# Mutating a nanobody against a Lysobacter LprI-domain protein

The target is the lysozyme inhibitor LprI N-terminal domain-containing protein from Lysobacter.

Target sequence: MKPELPFLGTALLCLGLAACSQAESRNATTAADNVVGILQCDDYLAKVNTCIHERVPADRRAALAAEAHQMFATWKEAAADPEHRATLPQACGITLEVAKEDLARYGCTF

Starting nanobody, numbered sequentially along the chain: QVQLQESGGGLVQAGGSLRLSCAASGNISSIYTTGWYRQAPGKERELVAGINNRGRTGYADSVKGRFTISRDNAKNTVYLQMNSLKPEDTAVYYCAVSKTPAFDFGTSNSYWGQGTQVTVSS

Backbone model:
Amino acid sequence: MKPELPFLGTALLCLGLAACSQAESRNATTAADNVVGILQCDDYLAKVNTCIHERVPADRRAALAAEAHQMFATWKEAAADPEHRATLPQACGITLEVAKEDLARYGCTF
Amino acid sequence: QVQLQESGGGLVQAGGSLRLSCAASGNISSIYTTGWYRQAPGKERELVAGINNRGRTGYADSVKGRFTISRDNAKNTVYLQMNSLKPEDTAVYYCAVSKTPAFDFGTSNSYWGQGTQVTVSS
């Protein structure tokens, strides 16, 4: 007595609505995958990446790069939402202002 | 799993001052950044001030020199001191916190307060 899930298209078709929903793409891209697409955010990321590669000692680079990647991921997600995209220029500008003080110890200038 | 309680809003005459408070409770050890947003009727929400877990601060140009964000670690409370208030500062003010170092609070890593009304009369 094993009638459930016997390769039954009906159950897959019900969950196939999830596949039809996935045809819409769960993360429609609004910008290239390697940038946020917001000037102030991409400016921050470029400046911080330069600081990491030119000034930060090799043993500290991985941690700071991971932090910068987390910021990129956060802003990329926000940029895909029209409601939050409008707030990003100011949010990224404030982030850069904060970063200037934190990274000054390495001699980075912004 | 983080709760935020704002207070300190109200009615004030132009040129006056208010101090907003944002008290955090719950799983607060993972908080990296705190921000104050404001939203006036019919306008988009804007970030006006932020503070990170090292105490570094940043401000929107429209409030620079008038607003000061600060933190009391003993009380797990972030403040927004608002001086020289103008009618255009009238808005609902929200605090938000994030588990990320980014000053964007619109993801699953962020938590929002309920908001507090600030009204500046001329």

All structures and binding effects described here are computed, and none is measured.

## Trial 1: G106→V

Binder G106, in the CDR3 loop, only grazes target H84. With valine in its place, predicted binding is unchanged. The new side chain rests against H84, but the added contact seems worth little, and the starting design remains the parent sequence.

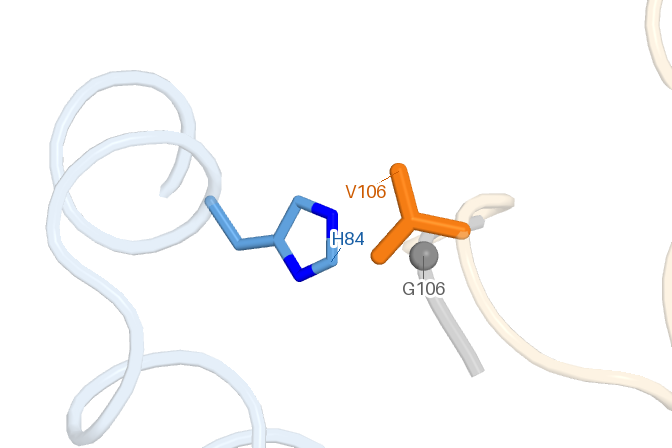
G106→V beside target H84, with the old residue in gray, the new one in orange and the target's residues in blue. The close-ups each come from a single predicted structure, whose polar contacts are dashed; the text follows the consensus of the predictions, so the two can differ.

## Trial 2: Y32→K/P101→E

Binder Y32 in CDR1 hydrogen-bonds to target E67, while P101 in CDR3 lies against target E67, Q70 and M71. Computed binding holds level when both are replaced, and the pair is not kept. K32 merely brushes Q70, and E101 still meets E67 and M71, though it puts two negative charges close together. The contacts do not explain why this is tolerated.

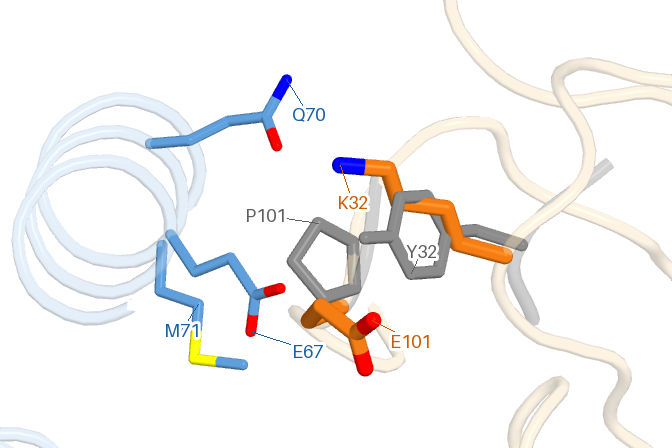
Y32→K/P101→E with target E67, Q70 and M71.

## Trial 3: A102→V/F103→I

In CDR3, A102 sits against target M71, T74 and W75. Its neighbor F103 covers target I94, T95 and V98 and makes a backbone hydrogen bond to T95. The double mutation is predicted to weaken binding. The nanobody shifts, V102 reaches only M71, I103 finds no steady partner, and binder P101 and D104 also lose contacts. Side chains that branch next to the backbone may fit this loop poorly, though either mutation could be responsible.

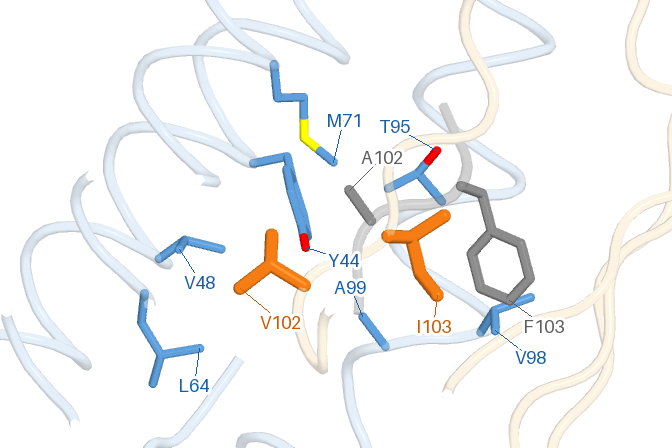
A102→V/F103→I, with the parent overlaid on the variant's pose, among target Y44, V48, L64, M71, T95, V98 and A99.

## Trial 4: A102→S/F103→W

The same binder pair, lying between the target helices that carry W75 and V98, now gains a hydroxyl and a larger ring. Predicted binding is reduced. S102 hydrogen-bonds to W75 and W103 contacts target I94 and V98, but binder N52 and R54 lose their hydrogen bond and salt bridge to target D102. A local change in CDR3 may therefore be paid for in CDR2.

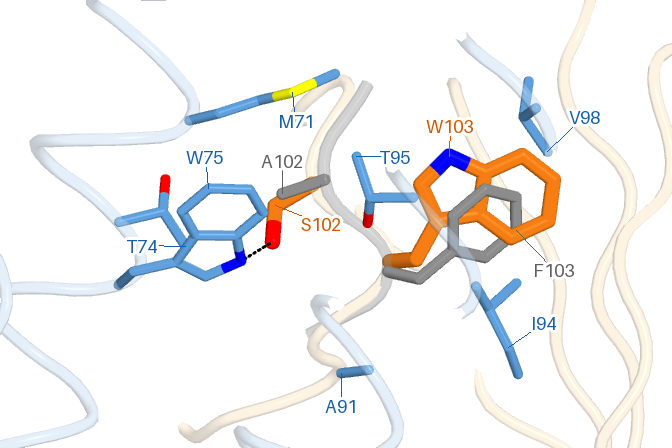
A102→S/F103→W with target M71, T74, W75, A91, I94, T95 and V98.

## Trial 5: G58→L

Binder G58, in CDR2, lightly touches target I94, E97 and V98. Leucine here sends computed binding sharply down, and the nanobody can no longer be placed reliably on the target. Glycine has no side chain, so its sparse contacts may conceal an approach too close to admit a leucine.

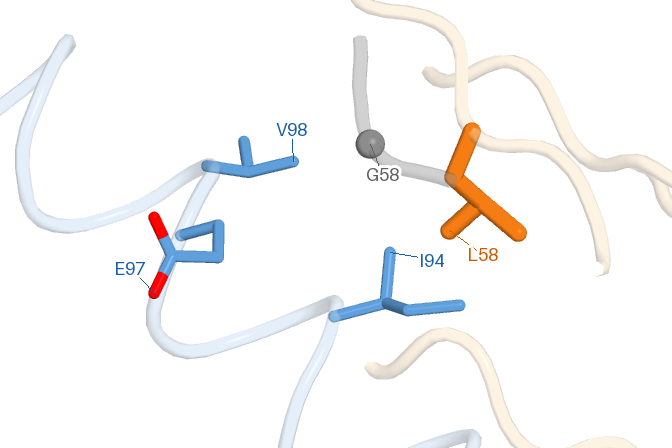
G58→L near target I94, E97 and V98.

## Trial 6: Y59→F

This mutation removes the hydroxyl from CDR2 residue Y59, whose backbone hydrogen-bonds to target E97. Predicted binding stays about the same, and the parent sequence stands. F59 makes the same bond, as is reasonable for a main-chain interaction, so the hydroxyl appears dispensable.

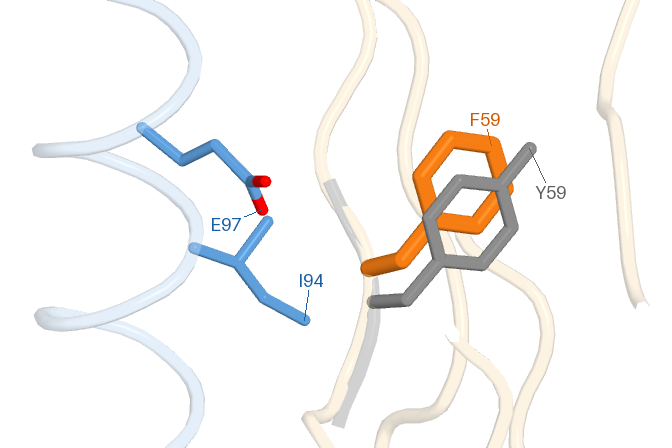
Y59→F beside target I94 and E97.

## Trial 7: G58→K/F103→S

Binder G58 skims target I94, E97 and V98, and binder F103 leans on I94, T95 and V98 of the same helix. With lysine and serine substituted, the modelled interface deteriorates severely. No dependable arrangement of the complex emerges. Crowding at binder position 58 and loss of the aromatic ring are both plausible causes.

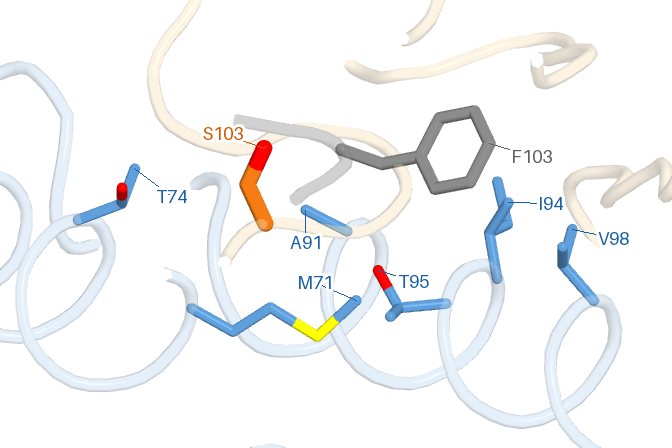
F103→S, with the variant overlaid on the parent's pose, among target M71, T74, A91, I94, T95 and V98.

## Trial 8: G58→N/D104→L

Asparagine replaces binder G58, next to target I94, E97 and V98, while leucine replaces CDR3 residue D104, which contacts target L88. Predicted binding is greatly reduced, and the docking is too uncertain to read contacts from. Even a modest polar side chain may be too large at position 58, although D104→L could contribute.

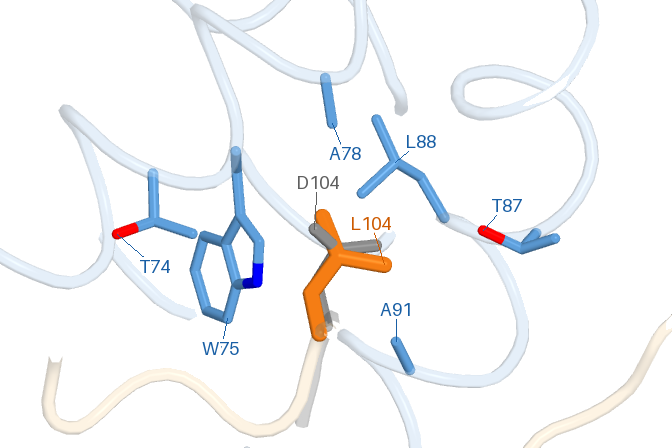
D104→L with target T74, W75, A78, T87, L88 and A91.

## Trial 9: G58→M

Binder G58, facing target I94, E97 and V98, becomes a flexible, unbranched methionine. Computed binding drops steeply, leaving no trustworthy placement. Since leucine alone does the same, the likely problem is the loss of glycine's small size or backbone freedom, more than any particular side-chain shape.

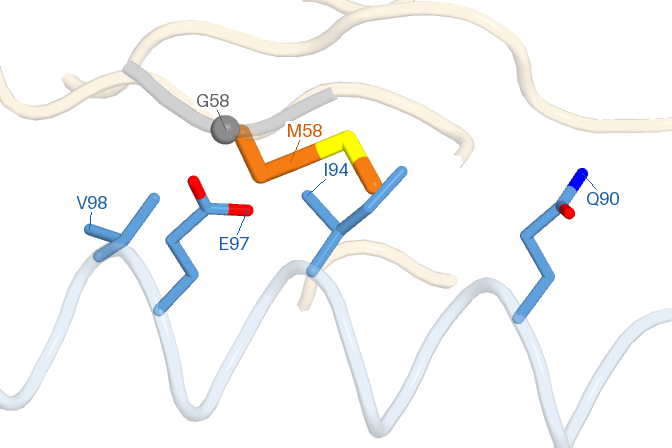
G58→M, with the variant overlaid on the parent's pose, near target Q90, I94, E97 and V98.

## Trial 10: G50→D/F103→M

Another CDR2 glycine, G50, just reaches target I94, and binder F103 rests on target I94, T95 and V98. Mutating both is predicted to weaken binding greatly. The model settles on no convincing complex. A carboxylate beside hydrophobic I94 would probably be costly to bury, but that cannot be separated from the loss of the ring.

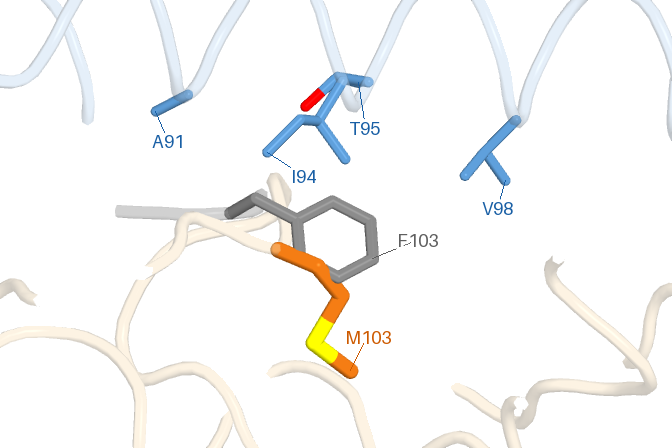
F103→M with target A91, I94, T95 and V98.

## Trial 11: T100→I/G106→V

In CDR3, T100 contacts target Q70 and G106 grazes target H84. Making both hydrophobic leaves predicted binding unchanged, so neither mutation is carried forward. I100 extends to target T74 and V106 lies against target A78 and H84. Meanwhile binder P101 loses Q70 and binder A102 loses T74, so gains and losses may cancel.

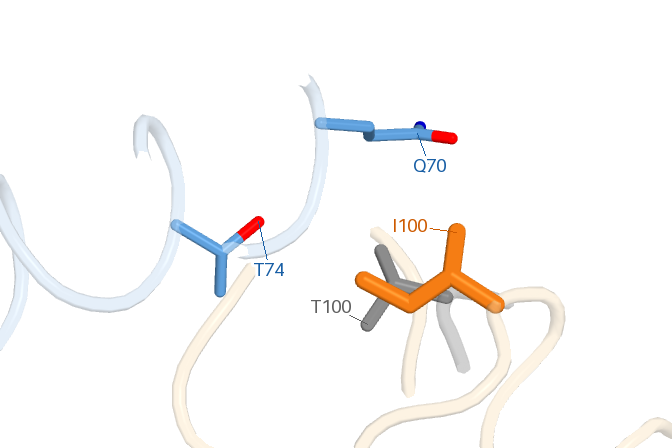
T100→I beside target Q70 and T74.

## Trial 12: A102→G/G106→Y

Binder A102 nestles against target M71, T74 and W75, whereas binder G106 hardly reaches target H84. With glycine at the first position and tyrosine at the second, the modelled interface improves greatly. This variant becomes the parent sequence.

G102 forms backbone hydrogen bonds to target W75 and T95, and Y106 lies against target H84 and T87. Binder T57 also gains a backbone hydrogen bond to target E101, although contacts with target L88 and A91 are lost. Removing a methyl group may let the loop's backbone come closer while the tyrosine covers more surface. Neither mutation is tested alone, so the credit belongs to the pair.

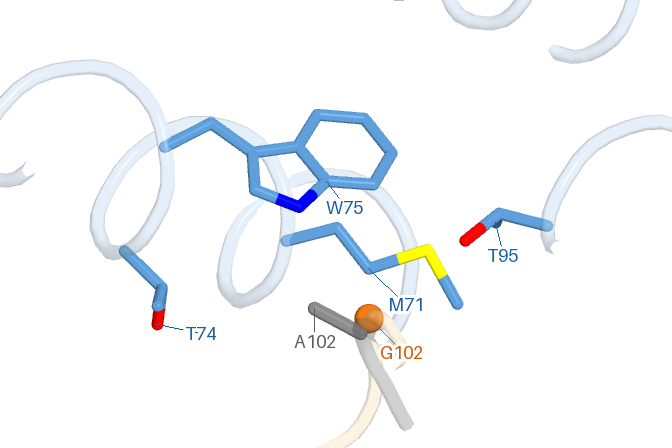
A102→G with target M71, T74, W75 and T95.

## Trial 13: D104→N

In the new parent sequence, binder D104 touches target T74 and H84 and hydrogen-bonds to the latter. Its neutral counterpart, asparagine, leaves computed binding level and is not adopted. N104 bonds to the backbone of T74 instead, suggesting that the negative charge is not essential.

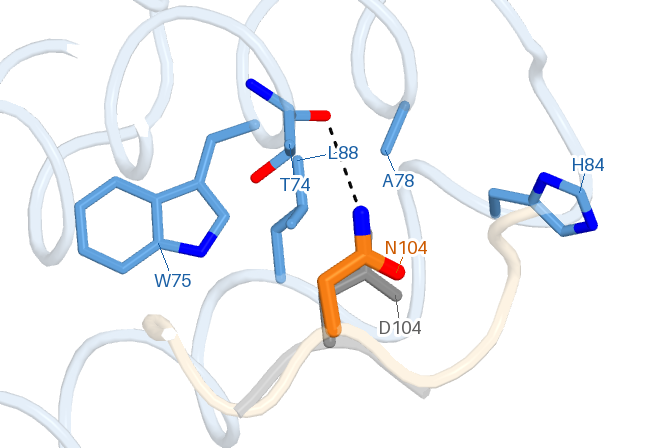
D104→N among target T74, W75, A78, H84 and L88.

## Trial 14: Y59→L

Binder Y59 now makes only glancing contact with target I94 and E97. Predicted binding is improved by leucine, which joins the parent sequence. L59 touches those residues just as lightly, but binder framework residue K64 gains packing against E97. The benefit may be indirect, with a smaller, nonaromatic side chain letting its surroundings settle.

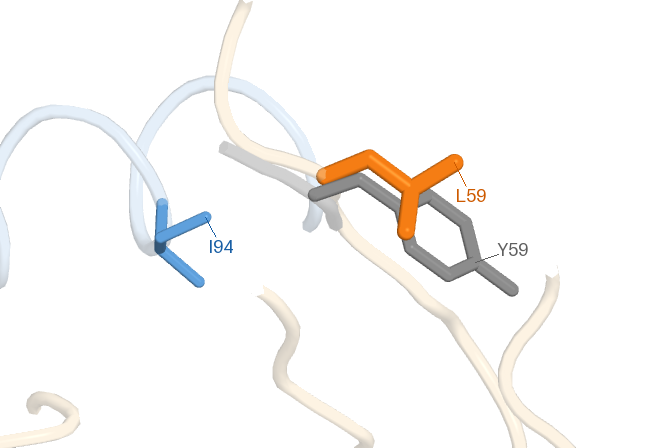
Y59→L beside target I94.

## Trial 15: P101→G

Binder P101 presses its ring against target E67, Q70 and M71. On mutation to glycine, computed binding goes far down. G101 retains only a faint contact with M71, and binder R54 loses a salt bridge to E67. Glutamate was tolerated here in trial 2, in an earlier parent and alongside another mutation, so lost packing may matter more than proline's rigidity.

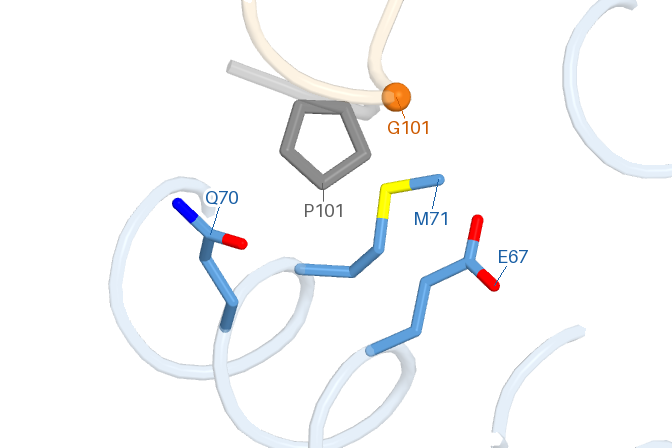
P101→G with target E67, Q70 and M71.

## Trial 16: G50→S

Binder G50, in light contact with target I94 and V98, becomes serine. The modelled interface deteriorates sharply. S50 gains no real contact, the nanobody shifts, and binder G102 loses its hydrogen bond to target W75. Binder R54 also ends up near the similarly charged target R105. Even a small side chain here seems enough to unseat the binder.

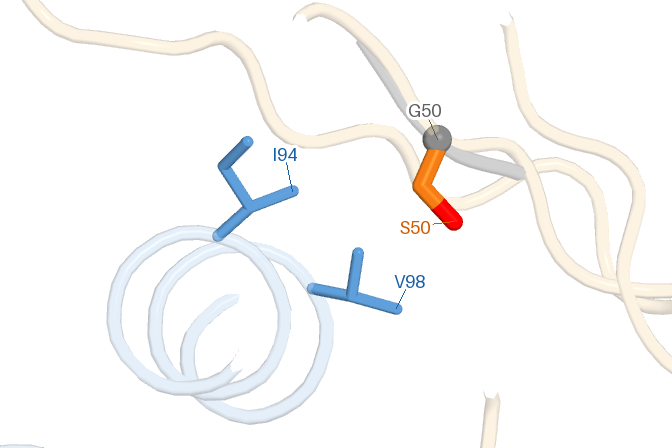
G50→S near target I94 and V98.

## Trial 17: T57→H/T100→S

In CDR2, T57 hydrogen-bonds through its backbone to target E101, and in CDR3, T100 now just brushes target Q70. Together, the two mutations are predicted to weaken binding. H57 keeps the backbone bond and adds another to E101, S100 still brushes Q70, and binder K64 loses its packing against target E97. These contacts offer no clear explanation, but they show that an extra hydrogen bond does not guarantee a gain.

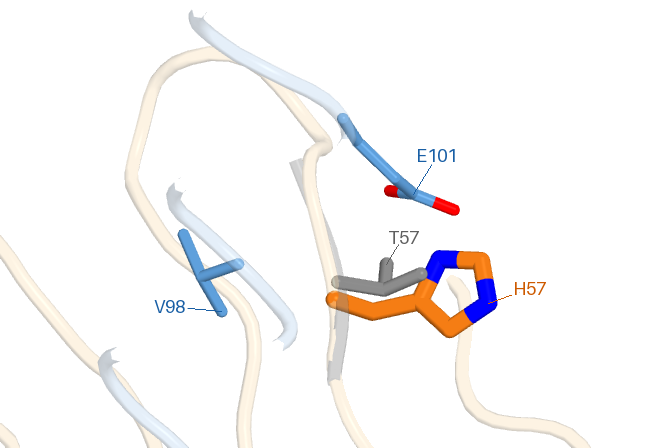
T57→H beside target V98 and E101.

## Trial 18: R54→L/L59→F

Binder R54, in CDR2, forms salt bridges to target E67 and D102, while binder L59 skims target I94 and E97. Predicted binding is much reduced in the double mutant. L54 cannot make either bridge, and although F59 forms a backbone bond to E97, binder G102 loses both of its hydrogen bonds. Removing a positive charge from between two acids is a likely cause, but restoring a ring at position 59 may add to the cost.

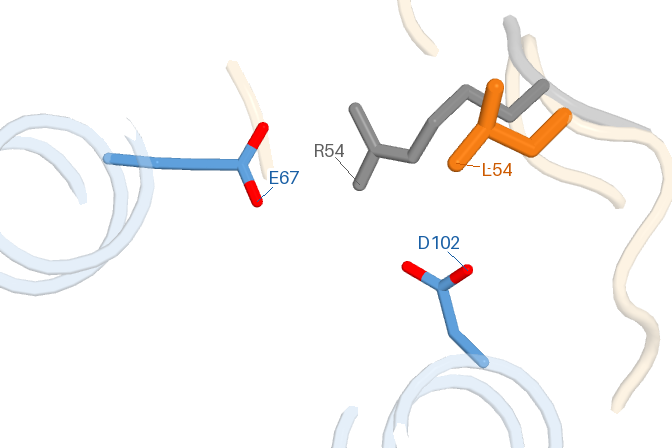
R54→L with target E67 and D102.

## Trial 19: R56→K

Binder R56, in CDR2, lies along target E101 and D102 and forms a salt bridge with the latter. Computed binding goes up with lysine, and the mutation is kept. K56 retains the packing and the positive charge, but not the salt bridge. The contacts do not account for the gain, though the smaller charged group may be easier to accommodate.

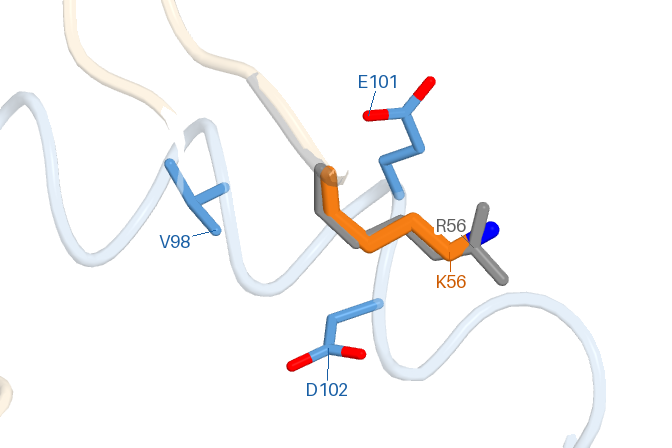
R56→K with target V98, E101 and D102.

## The resulting design: R56→K/Y59→L/A102→G/G106→Y

The best design carries the mutations from trials 12, 14 and 19. Its interface is modelled with confidence, and its predicted binding is greatly improved over the start.

Final sequence: QVQLQESGGGLVQAGGSLRLSCAASGNISSIYTTGWYRQAPGKERELVAGINNRGKTGLADSVKGRFTISRDNAKNTVYLQMNSLKPEDTAVYYCAVSKTPGFDFYTSNSYWGQGTQVTVSS

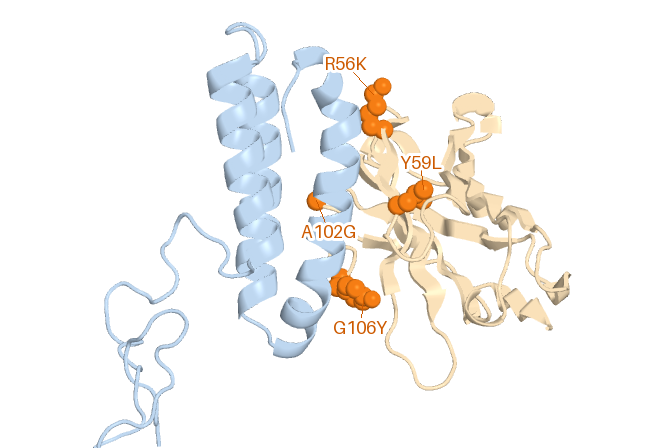
The whole final complex, with the target in pale blue, the binder in pale orange and the side chains that differ from the start as orange spheres.

## What this target wants from a binder

The predictions favor a close fit against the target helix bearing I94, T95 and V98. Binder F103 and framework residue L47 supply hydrophobic packing there, while positions 50 and 58 are best left as glycine. Leucine is preferred to tyrosine at position 59.

In CDR3, they favor G102 together with Y106, giving backbone hydrogen bonds to target W75 and T95 and an aromatic ring against target H84 and T87. Binder position 101 appears to need a side chain that reaches target E67 and M71, as proline does, and position 104 accepts aspartate or asparagine.

The target's acidic E67, E97, E101 and D102 are best met by polar and basic binder residues. Y32, N52 and T57 provide hydrogen bonds, R54 and K64 provide salt bridges, and lysine is preferred to arginine at 56.

The predictions argue against adding side chains at binder positions 50 and 58 or removing the one at 101. Replacing F103 or R54 also looks risky, although both are changed only alongside other mutations.